The target was an Hpt domain-containing protein from Desulfobacterales, possibly one domain of a longer chain, and the binder was a nanobody. All structures and binding effects described here were computed, and none was measured.

Target sequence: MNFKEMGANLGLDEDEFRELVELFIMSVGAEIKKLQQGLTVADAEQVMQCAHAIKGAAGNLGIMDVSDSANTIENQATNKDLTHVAQVVETLKEQFAVVQASVSS

Starting nanobody: QVQLVESGGGLVQAGGSLRLSCGASGTDIEINDMGWYRQASGKQRELVASITFFDITNYADSVKGRFTISRDNAKNTVYLQMNSLKPEDTAVYYCKAESVLRRRGVDYWGQGTQVTVSS

Co-folded model of the target and the binder:
């Protein structure tokens, strides 16, 4: 991830954008856990709501792979079709882990 | 210079609806936590609704199911849709912008808009 370029798109310097990414990690990490809980009990509304929040948060920062995966999950949950959601959740978790690693380095 | 300007207040009968707007200048609301607060005469200012930078919403128990906070980043505006209004909702309503960034960590308040709900 290019924090300097991404931050500039929001009018922020690199350190300020890095601070937003740290907040993103905390907030989206919690939403992913709630999403997985909803999936475990087949609560499509909970899956949809958590995916919606993740999509919006990622989109606001320009983290588009996470946003696109969350959008896919939201659409599946809105249609009450949870059969393929677990696969997309694993992709989302891998993409999220890349973001977590980018802040640590 | 950050400025927040509320509008949409007024007099309404109980059971009615109002939509408050908070237009922002000098900052982008998309990088702020935004909130609506209210202060009834003789009472402390209380949180009514908030929306985080990440679009996570919170509501006071007294307004859950009746009020909806939203934002339009393109218009740099935050809204409060107030339905099923009650006389106890009578107050001055204030918009607040709260930066999520330490270096920009000054809270801003609007001047308020009066909402009066008659029985």
């Amino acid at each position: 991830m290019n924090f300097k370029e991404m931050g500039a798109n929001l009018g922020l310097d690199e350190d300020e954008f890095r601070e937003l990414v740290e907040l993103f990690i905390m907030s989206v990490g919690a939403e992913i856990k709630k999403l997985q809980q909803g999936l475990t009990v087949a609560d499509a509304e909970q899956v949809m709501q958590c995916a919606h929040a993740i999509k919006g948060a990622a989109g606001n920062l320009g983290i588009m792979d996470v946003s696109d995966s969350a959008n896919t999950i939201e659409n599946q949950a809105t249609n009450k079709d949870l059969t393929h959601v677990a696969q997309v959740v694993e992709t989302l978790k891998e993409q999220f882990a890349v973001v977590q690693a980018s802040v640590s380095s | 210079q950050v400025q927040l300007v509320e509008s949409g207040g007024g007099l309404v009968q109980a059971g009615g609806s109002l939509r408050l707007s908070c237009g922002a200048s000098g900052t982008d609301i998309e990088i702020n936590d935004m909130g609506w607060y209210r202060q009834a005469s003789g009472k402390q200012r209380e949180l009514v609704a908030s929306i985080t930078f990440f679009d996570i919403t919170n509501y006071a128990d007294s307004v859950k199911g009746r009020f909806t906070i939203s934002r339009d980043n393109a218009k740099n505006t935050v809204y409060l849709q107030m339905n099923s209004l009650k006389p106890e909702d009578t107050a001055v309503y204030y918009c607040k912008a709260e930066s999520v960034l330490r270096r920009r960590g000054v809270d801003y308040w609007g001047q308020g808009t009066q909402v009066t709900v008659s029985s």

Residues are numbered sequentially along each chain, not by an antibody scheme. In the starting design, F53 and F54 of CDR2 lay against a largely hydrophobic, helical patch of the target that included L20, L23, F24, A57 and L61. In CDR3, V100 touched the target's L23 and L101 rested on its L12, E16, E19 and L20, while R102, R103 and R104 formed salt bridges with its E19, D13 and E16, respectively. This design was the first template, meaning the best design so far, on which each variant was built.

The first variant changed R to L at position 104, and its estimated affinity was lower than the template's. Arginine had paired with the target's E16 and hydrogen-bonded to its G11 backbone. Leucine can do neither, which may explain why no reliable pose emerged.

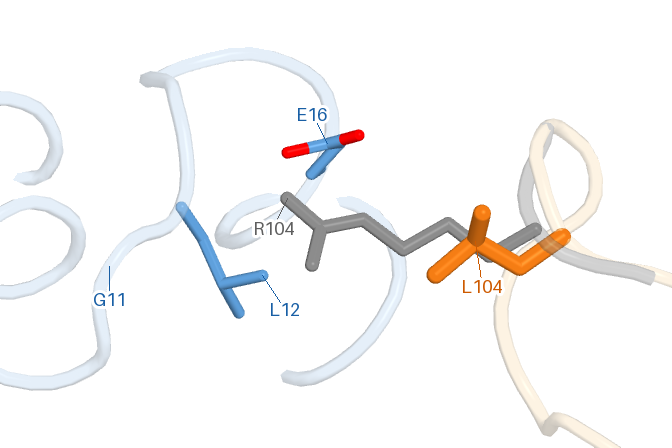
R to L at position 104 near the target's G11, L12 and E16, with the old side chain gray, the new one orange and target residues blue. Here and below, any dashes link polar atoms that lie close in one sampled model; the description keeps to bonds found in a majority of the models.

Following D to T at position 28, F to Y at 53 and D to E at 107, the binder was predicted to bind more strongly, and this became the template. Y53 kept only the target's L20 among its partners, but the binder's I31 and F54 now reached that leucine too. Positions 28 and 107 made no lasting contact, though no single change could be credited.

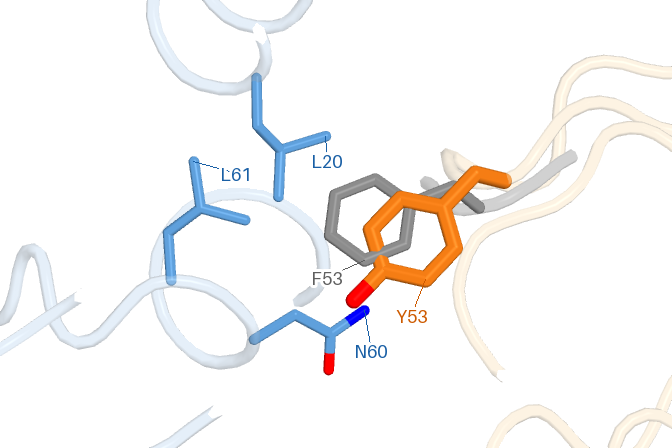
F to Y at position 53, with the target's L20, N60 and L61.

With V to P at position 100 and R to D at 102, binding was likely to be comparable, so the template stayed. Proline only grazed the target. D102 put like charges together at the target's E19 but kept the backbone hydrogen bond, and a new salt bridge from R103 to the target's D15 may have compensated.

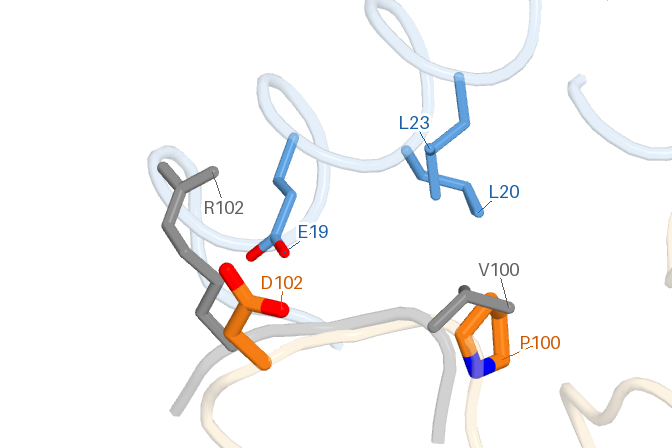
V to P at position 100 and R to D at 102, with the target's E19, L20 and L23.

When I to D at position 31, V to P at 100 and R to S at 102 were introduced, predicted binding declined sharply. No convincing pose was found. I31 had packed against the target's L12 and L20, so a charge beside those leucines was a plausible cause.

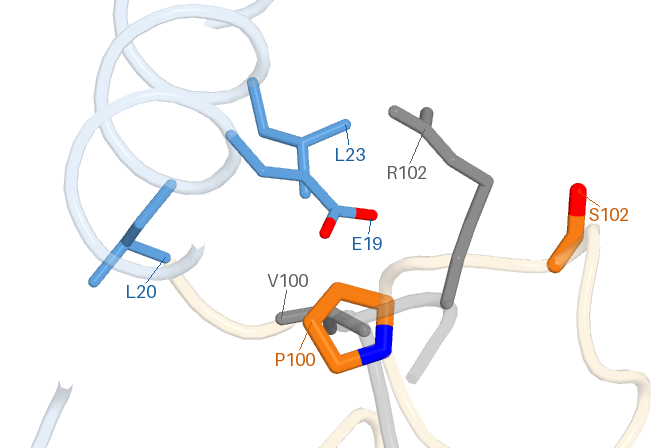
V to P at position 100 and R to S at 102, laid onto the earlier pose, with the target's E19, L20 and L23.

For I to F at position 31, the prediction was that binding went up, and the change was carried forward. Phenylalanine met the same target residues, L12 and L20, and perhaps covered them more fully, although the binder's F54 and L101 gave up some packing.

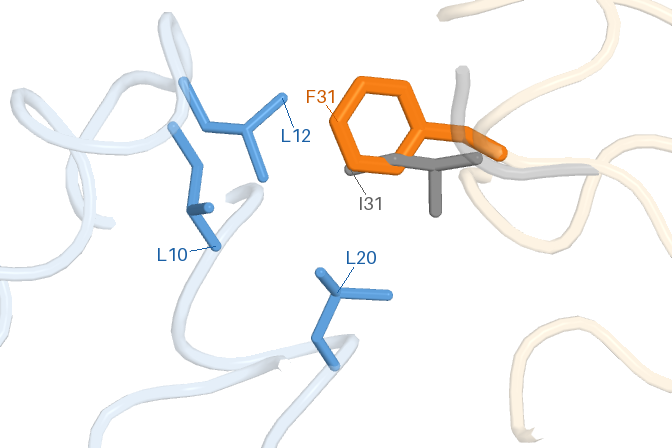
I to F at position 31, with the target's L10, L12 and L20.

Given N to D at position 58 and R to K at 102, expected binding was essentially unaltered, and neither was kept. Position 58 stayed clear of the target. Lysine lost the salt bridge to the target's E19 but preserved the packing and backbone hydrogen bond, again suggesting that this bridge was dispensable.

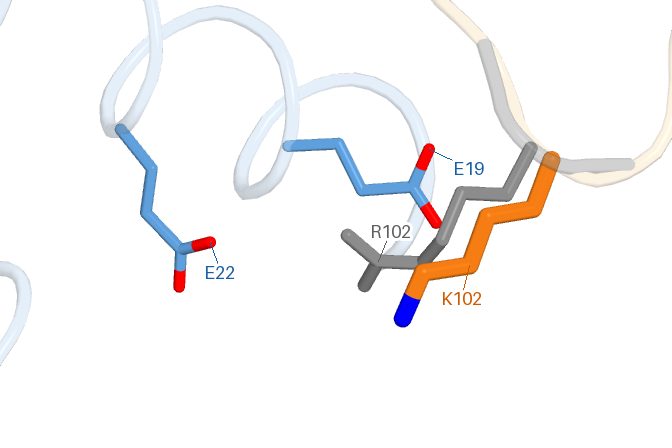
R to K at position 102, with the target's E19 and E22.

The variant with V to P at position 100 alone had a lower estimated affinity than the template. Valine's packing on the target's L23 became a glancing touch, and F31 left the target's L20. Proline's constrained backbone may have repositioned the loop.

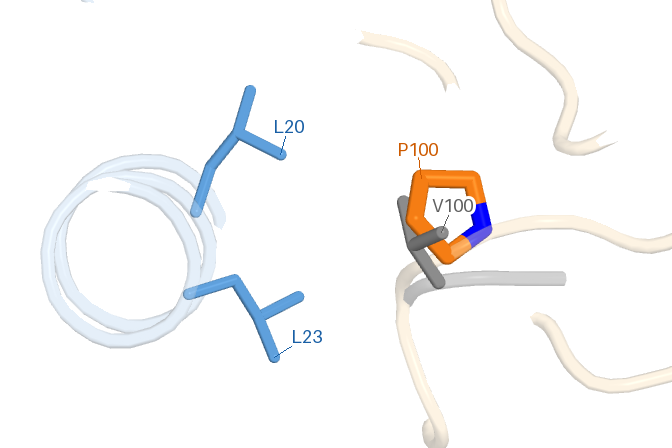
V to P at position 100, with the target's L20 and L23.

After F to N at position 31, Y to F at 53 and F to R at 54, the binder was predicted to bind far more weakly. It had no dependable pose. Two rings that had covered hydrophobic target surface were now polar or charged, probably a poor match for it.

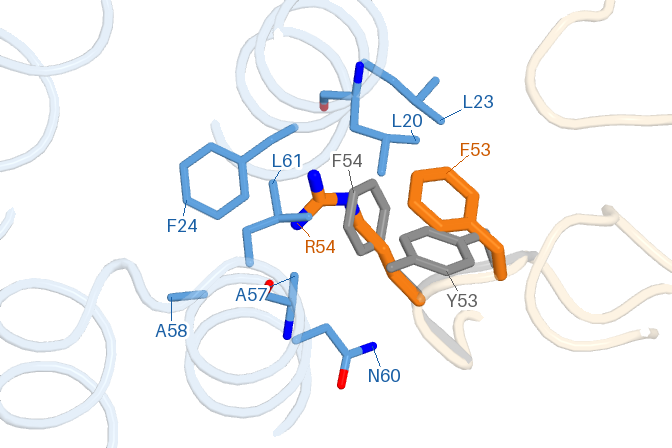
F to R at position 54 and Y to F at 53, laid onto the earlier pose, with target residues including L20, F24 and L61.

With F to L at position 54, R to K at 102 and R to M at 104, binding was likely to be much poorer. Leucine kept the target's F24, A57 and L61 but missed L23 and S27, and methionine lost the bridge to its E16. Since K102 had been tolerated earlier, suspicion fell on the other two changes.

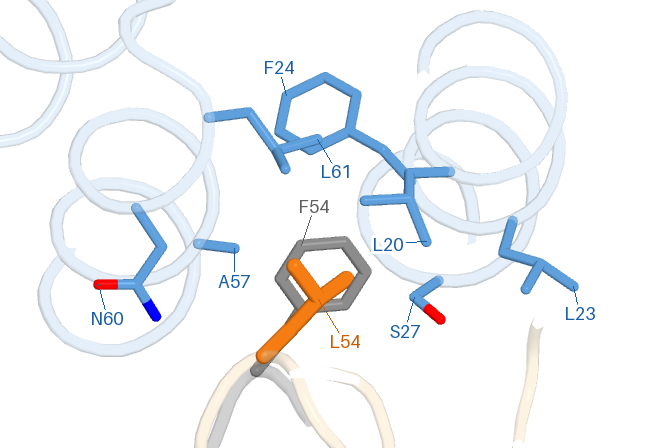
F to L at position 54, with target residues including L23, F24 and S27.

When E to N at position 30 and S to R at 99 were introduced, modelled binding declined. Neither position held a steady contact before or after, yet the pose shifted. F31 left the target's L20, R102 swapped its bridge from E19 to E16, and R104 paired with E22. The contacts did not explain why.

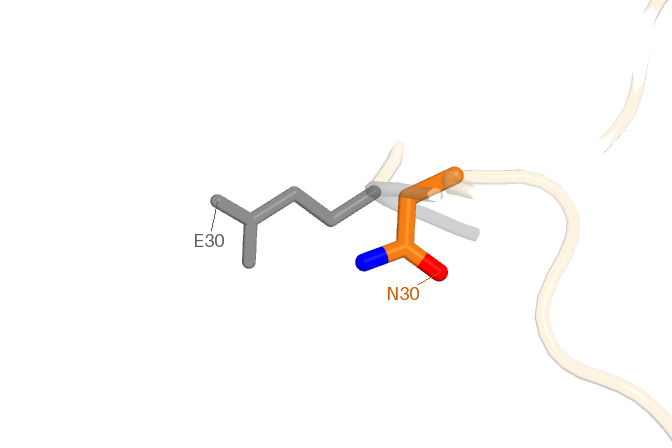
E to N at position 30, with no target residue close enough to draw.

For Y to W at position 53, F to Y at 54 and I to S at 56, predicted binding was down. Tryptophan took over much of F54's site on the target, leaving Y54 with only S27 and A57, while serine scarcely reached the target's E31, where isoleucine had packed. The larger ring apparently did not offset these losses.

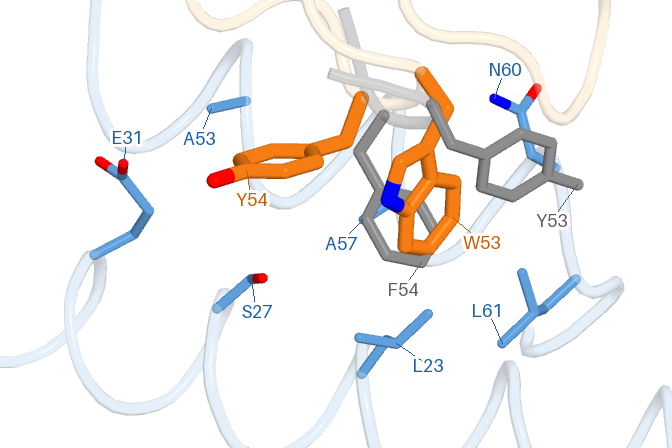
Y to W at position 53 and F to Y at 54, with target residues including L23, S27 and A57.

Given F to M at position 54 and R to N at 102, expected binding was greatly diminished. Of the ring's target partners, methionine retained only A57. N102 lost the salt bridge but otherwise held the target's E19 as lysine had, so position 54 seemed the likelier cause.

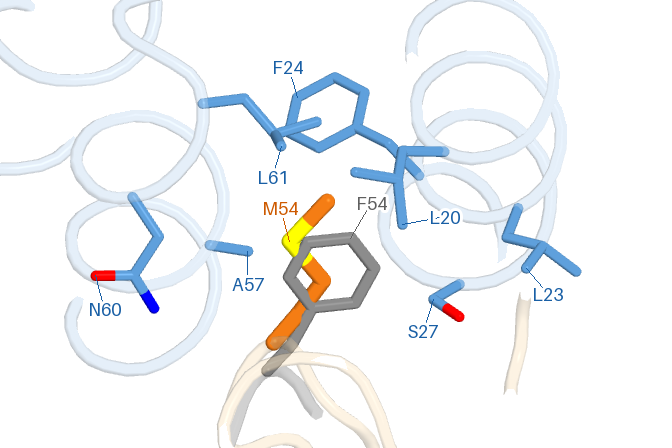
F to M at position 54, with target residues including L23, F24, A57 and L61.

The variant with F to D at position 31 had an estimated affinity far below the template's. Aspartate abandoned the target's L12 and L20, and R102 lost its backbone hydrogen bond to E19. Because this change came alone, it was clear evidence that an acid suited this hydrophobic spot poorly.

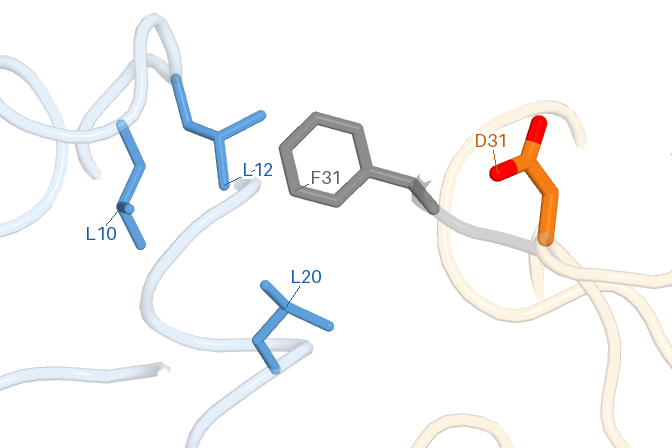
F to D at position 31, with the target's L10, L12 and L20.

Following F to Y at position 54 and R to L at 104, the binder was predicted to bind much more weakly. No trustworthy pose emerged. L104 had already been unfavorable alone, so any cost of adding a hydroxyl to the ring at 54 could not be separated out.

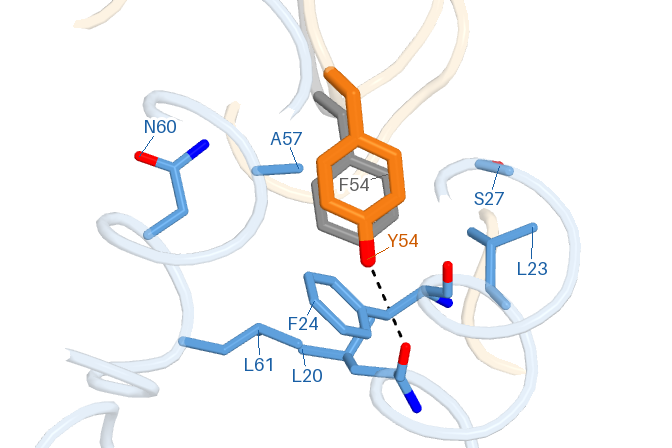
F to Y at position 54, with target residues including F24, A57 and L61.

With Y to F at position 53 and V to P at 100, binding was likely to be poorer. F53 matched tyrosine's contacts with the target's L20 and L61, but proline again only brushed L23, and F31 lost both L12 and L20. The proline could have accounted for the decline.

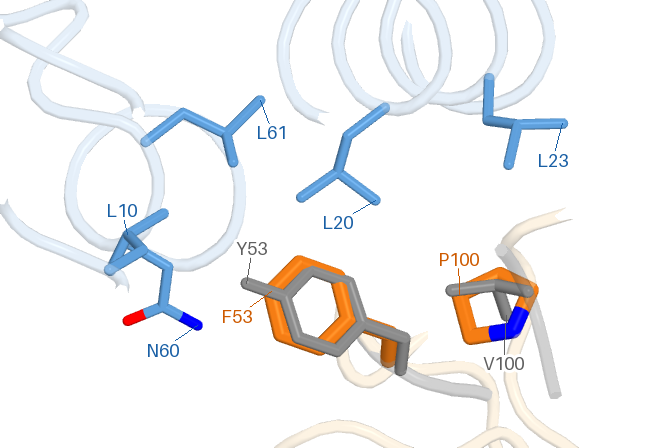
Y to F at position 53 and V to P at 100, with target residues including L20, L23 and L61.

When F to Y at position 31, R to N at 103 and R to N at 104 were introduced, computed binding declined. Tyrosine kept the target's L12 but lost L20. The asparagines gave up the bridges to its D13, D15 and E16, plausibly weakening attraction to this acidic stretch.

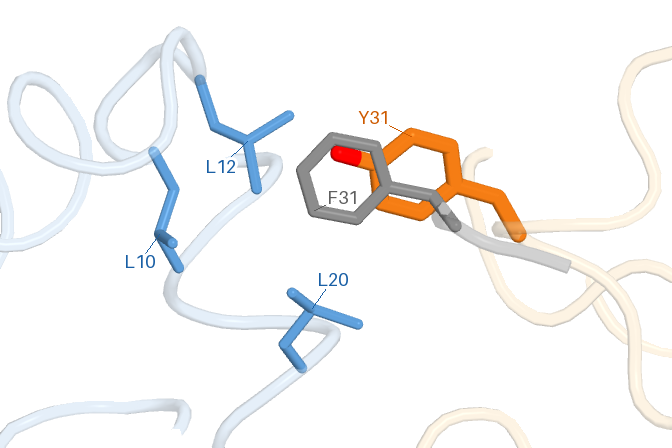
F to Y at position 31, with the target's L10, L12 and L20.

For I to V at position 56, predicted binding was down. Isoleucine had packed against the target's E31, whereas valine, one carbon smaller, only skimmed S27 and E31. Reach seemed to matter here.

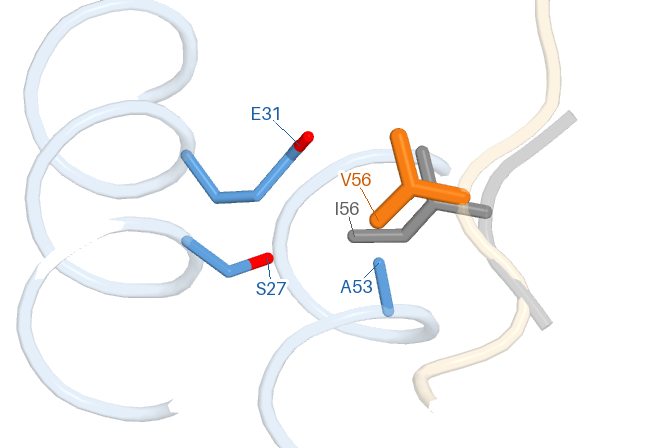
I to V at position 56, with the target's S27, E31 and A53.

Given T to N at position 52 and S to R at 99, expected binding was improved, and both were kept. Where threonine had made no lasting contact, N52 hydrogen-bonded to the target's S27. The pose shifted, with Y53 bonding to the target's N60 and I56 reaching S27, while F31 left L12 and L20. R99 made no steady contact and had appeared in a weaker variant, so N52 was the likelier contributor, though it was never tested alone.

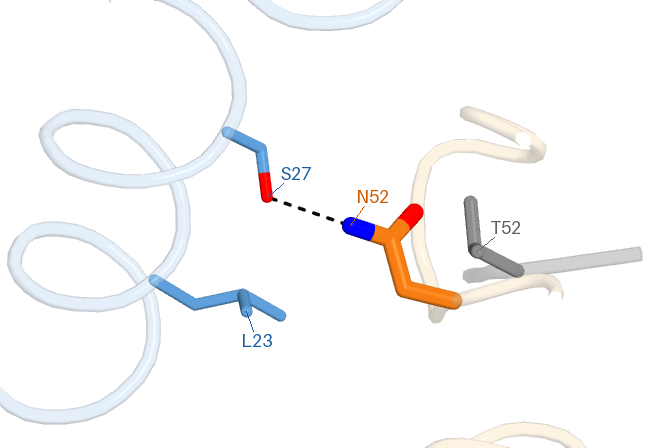
T to N at position 52, with the target's L23 and S27.

This variant was the best overall, carrying T28, F31, N52, Y53, R99 and E107. It was predicted to bind far better than the starting design, with moderate confidence in the modelled interface.

Final nanobody: QVQLVESGGGLVQAGGSLRLSCGASGTTIEFNDMGWYRQASGKQRELVASINYFDITNYADSVKGRFTISRDNAKNTVYLQMNSLKPEDTAVYYCKAERVLRRRGVEYWGQGTQVTVSS

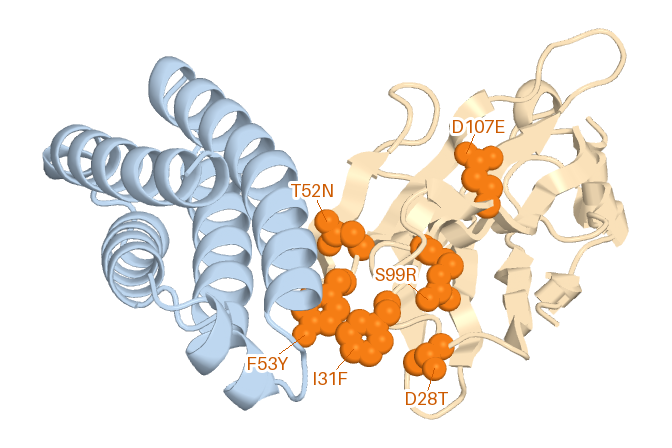
The final complex, with the target pale blue, the binder pale orange and side chains that differ from the start as orange spheres.

Taken together, the predictions favored a hydrophobic center with polar partners around it. In CDR2, they favored phenylalanine at 54 against the target's L23, F24, A57 and L61; every replacement fared worse, though always alongside other changes. Around it, they favored an aromatic ring at 53 by the target's L20 and N60, a hydrogen-bonding side chain at 52 for S27, and isoleucine at 56 to reach E31. The binder's N58 also bonded to the target's K34 in the final pose.

In CDR3, the never-varied L101 covered the target's L12 and L20, and arginine was favored at 104, facing the target's glutamates. Position 102 was more forgiving, probably because its hydrogen bond to E19 involved backbone. Phenylalanine was favored at 31, although its contacts were absent from the final pose. The changes the predictions argued against were aspartate at 31, proline at 100, a smaller residue at 56, and loss of either the phenylalanine at 54 or the positive charge at 104.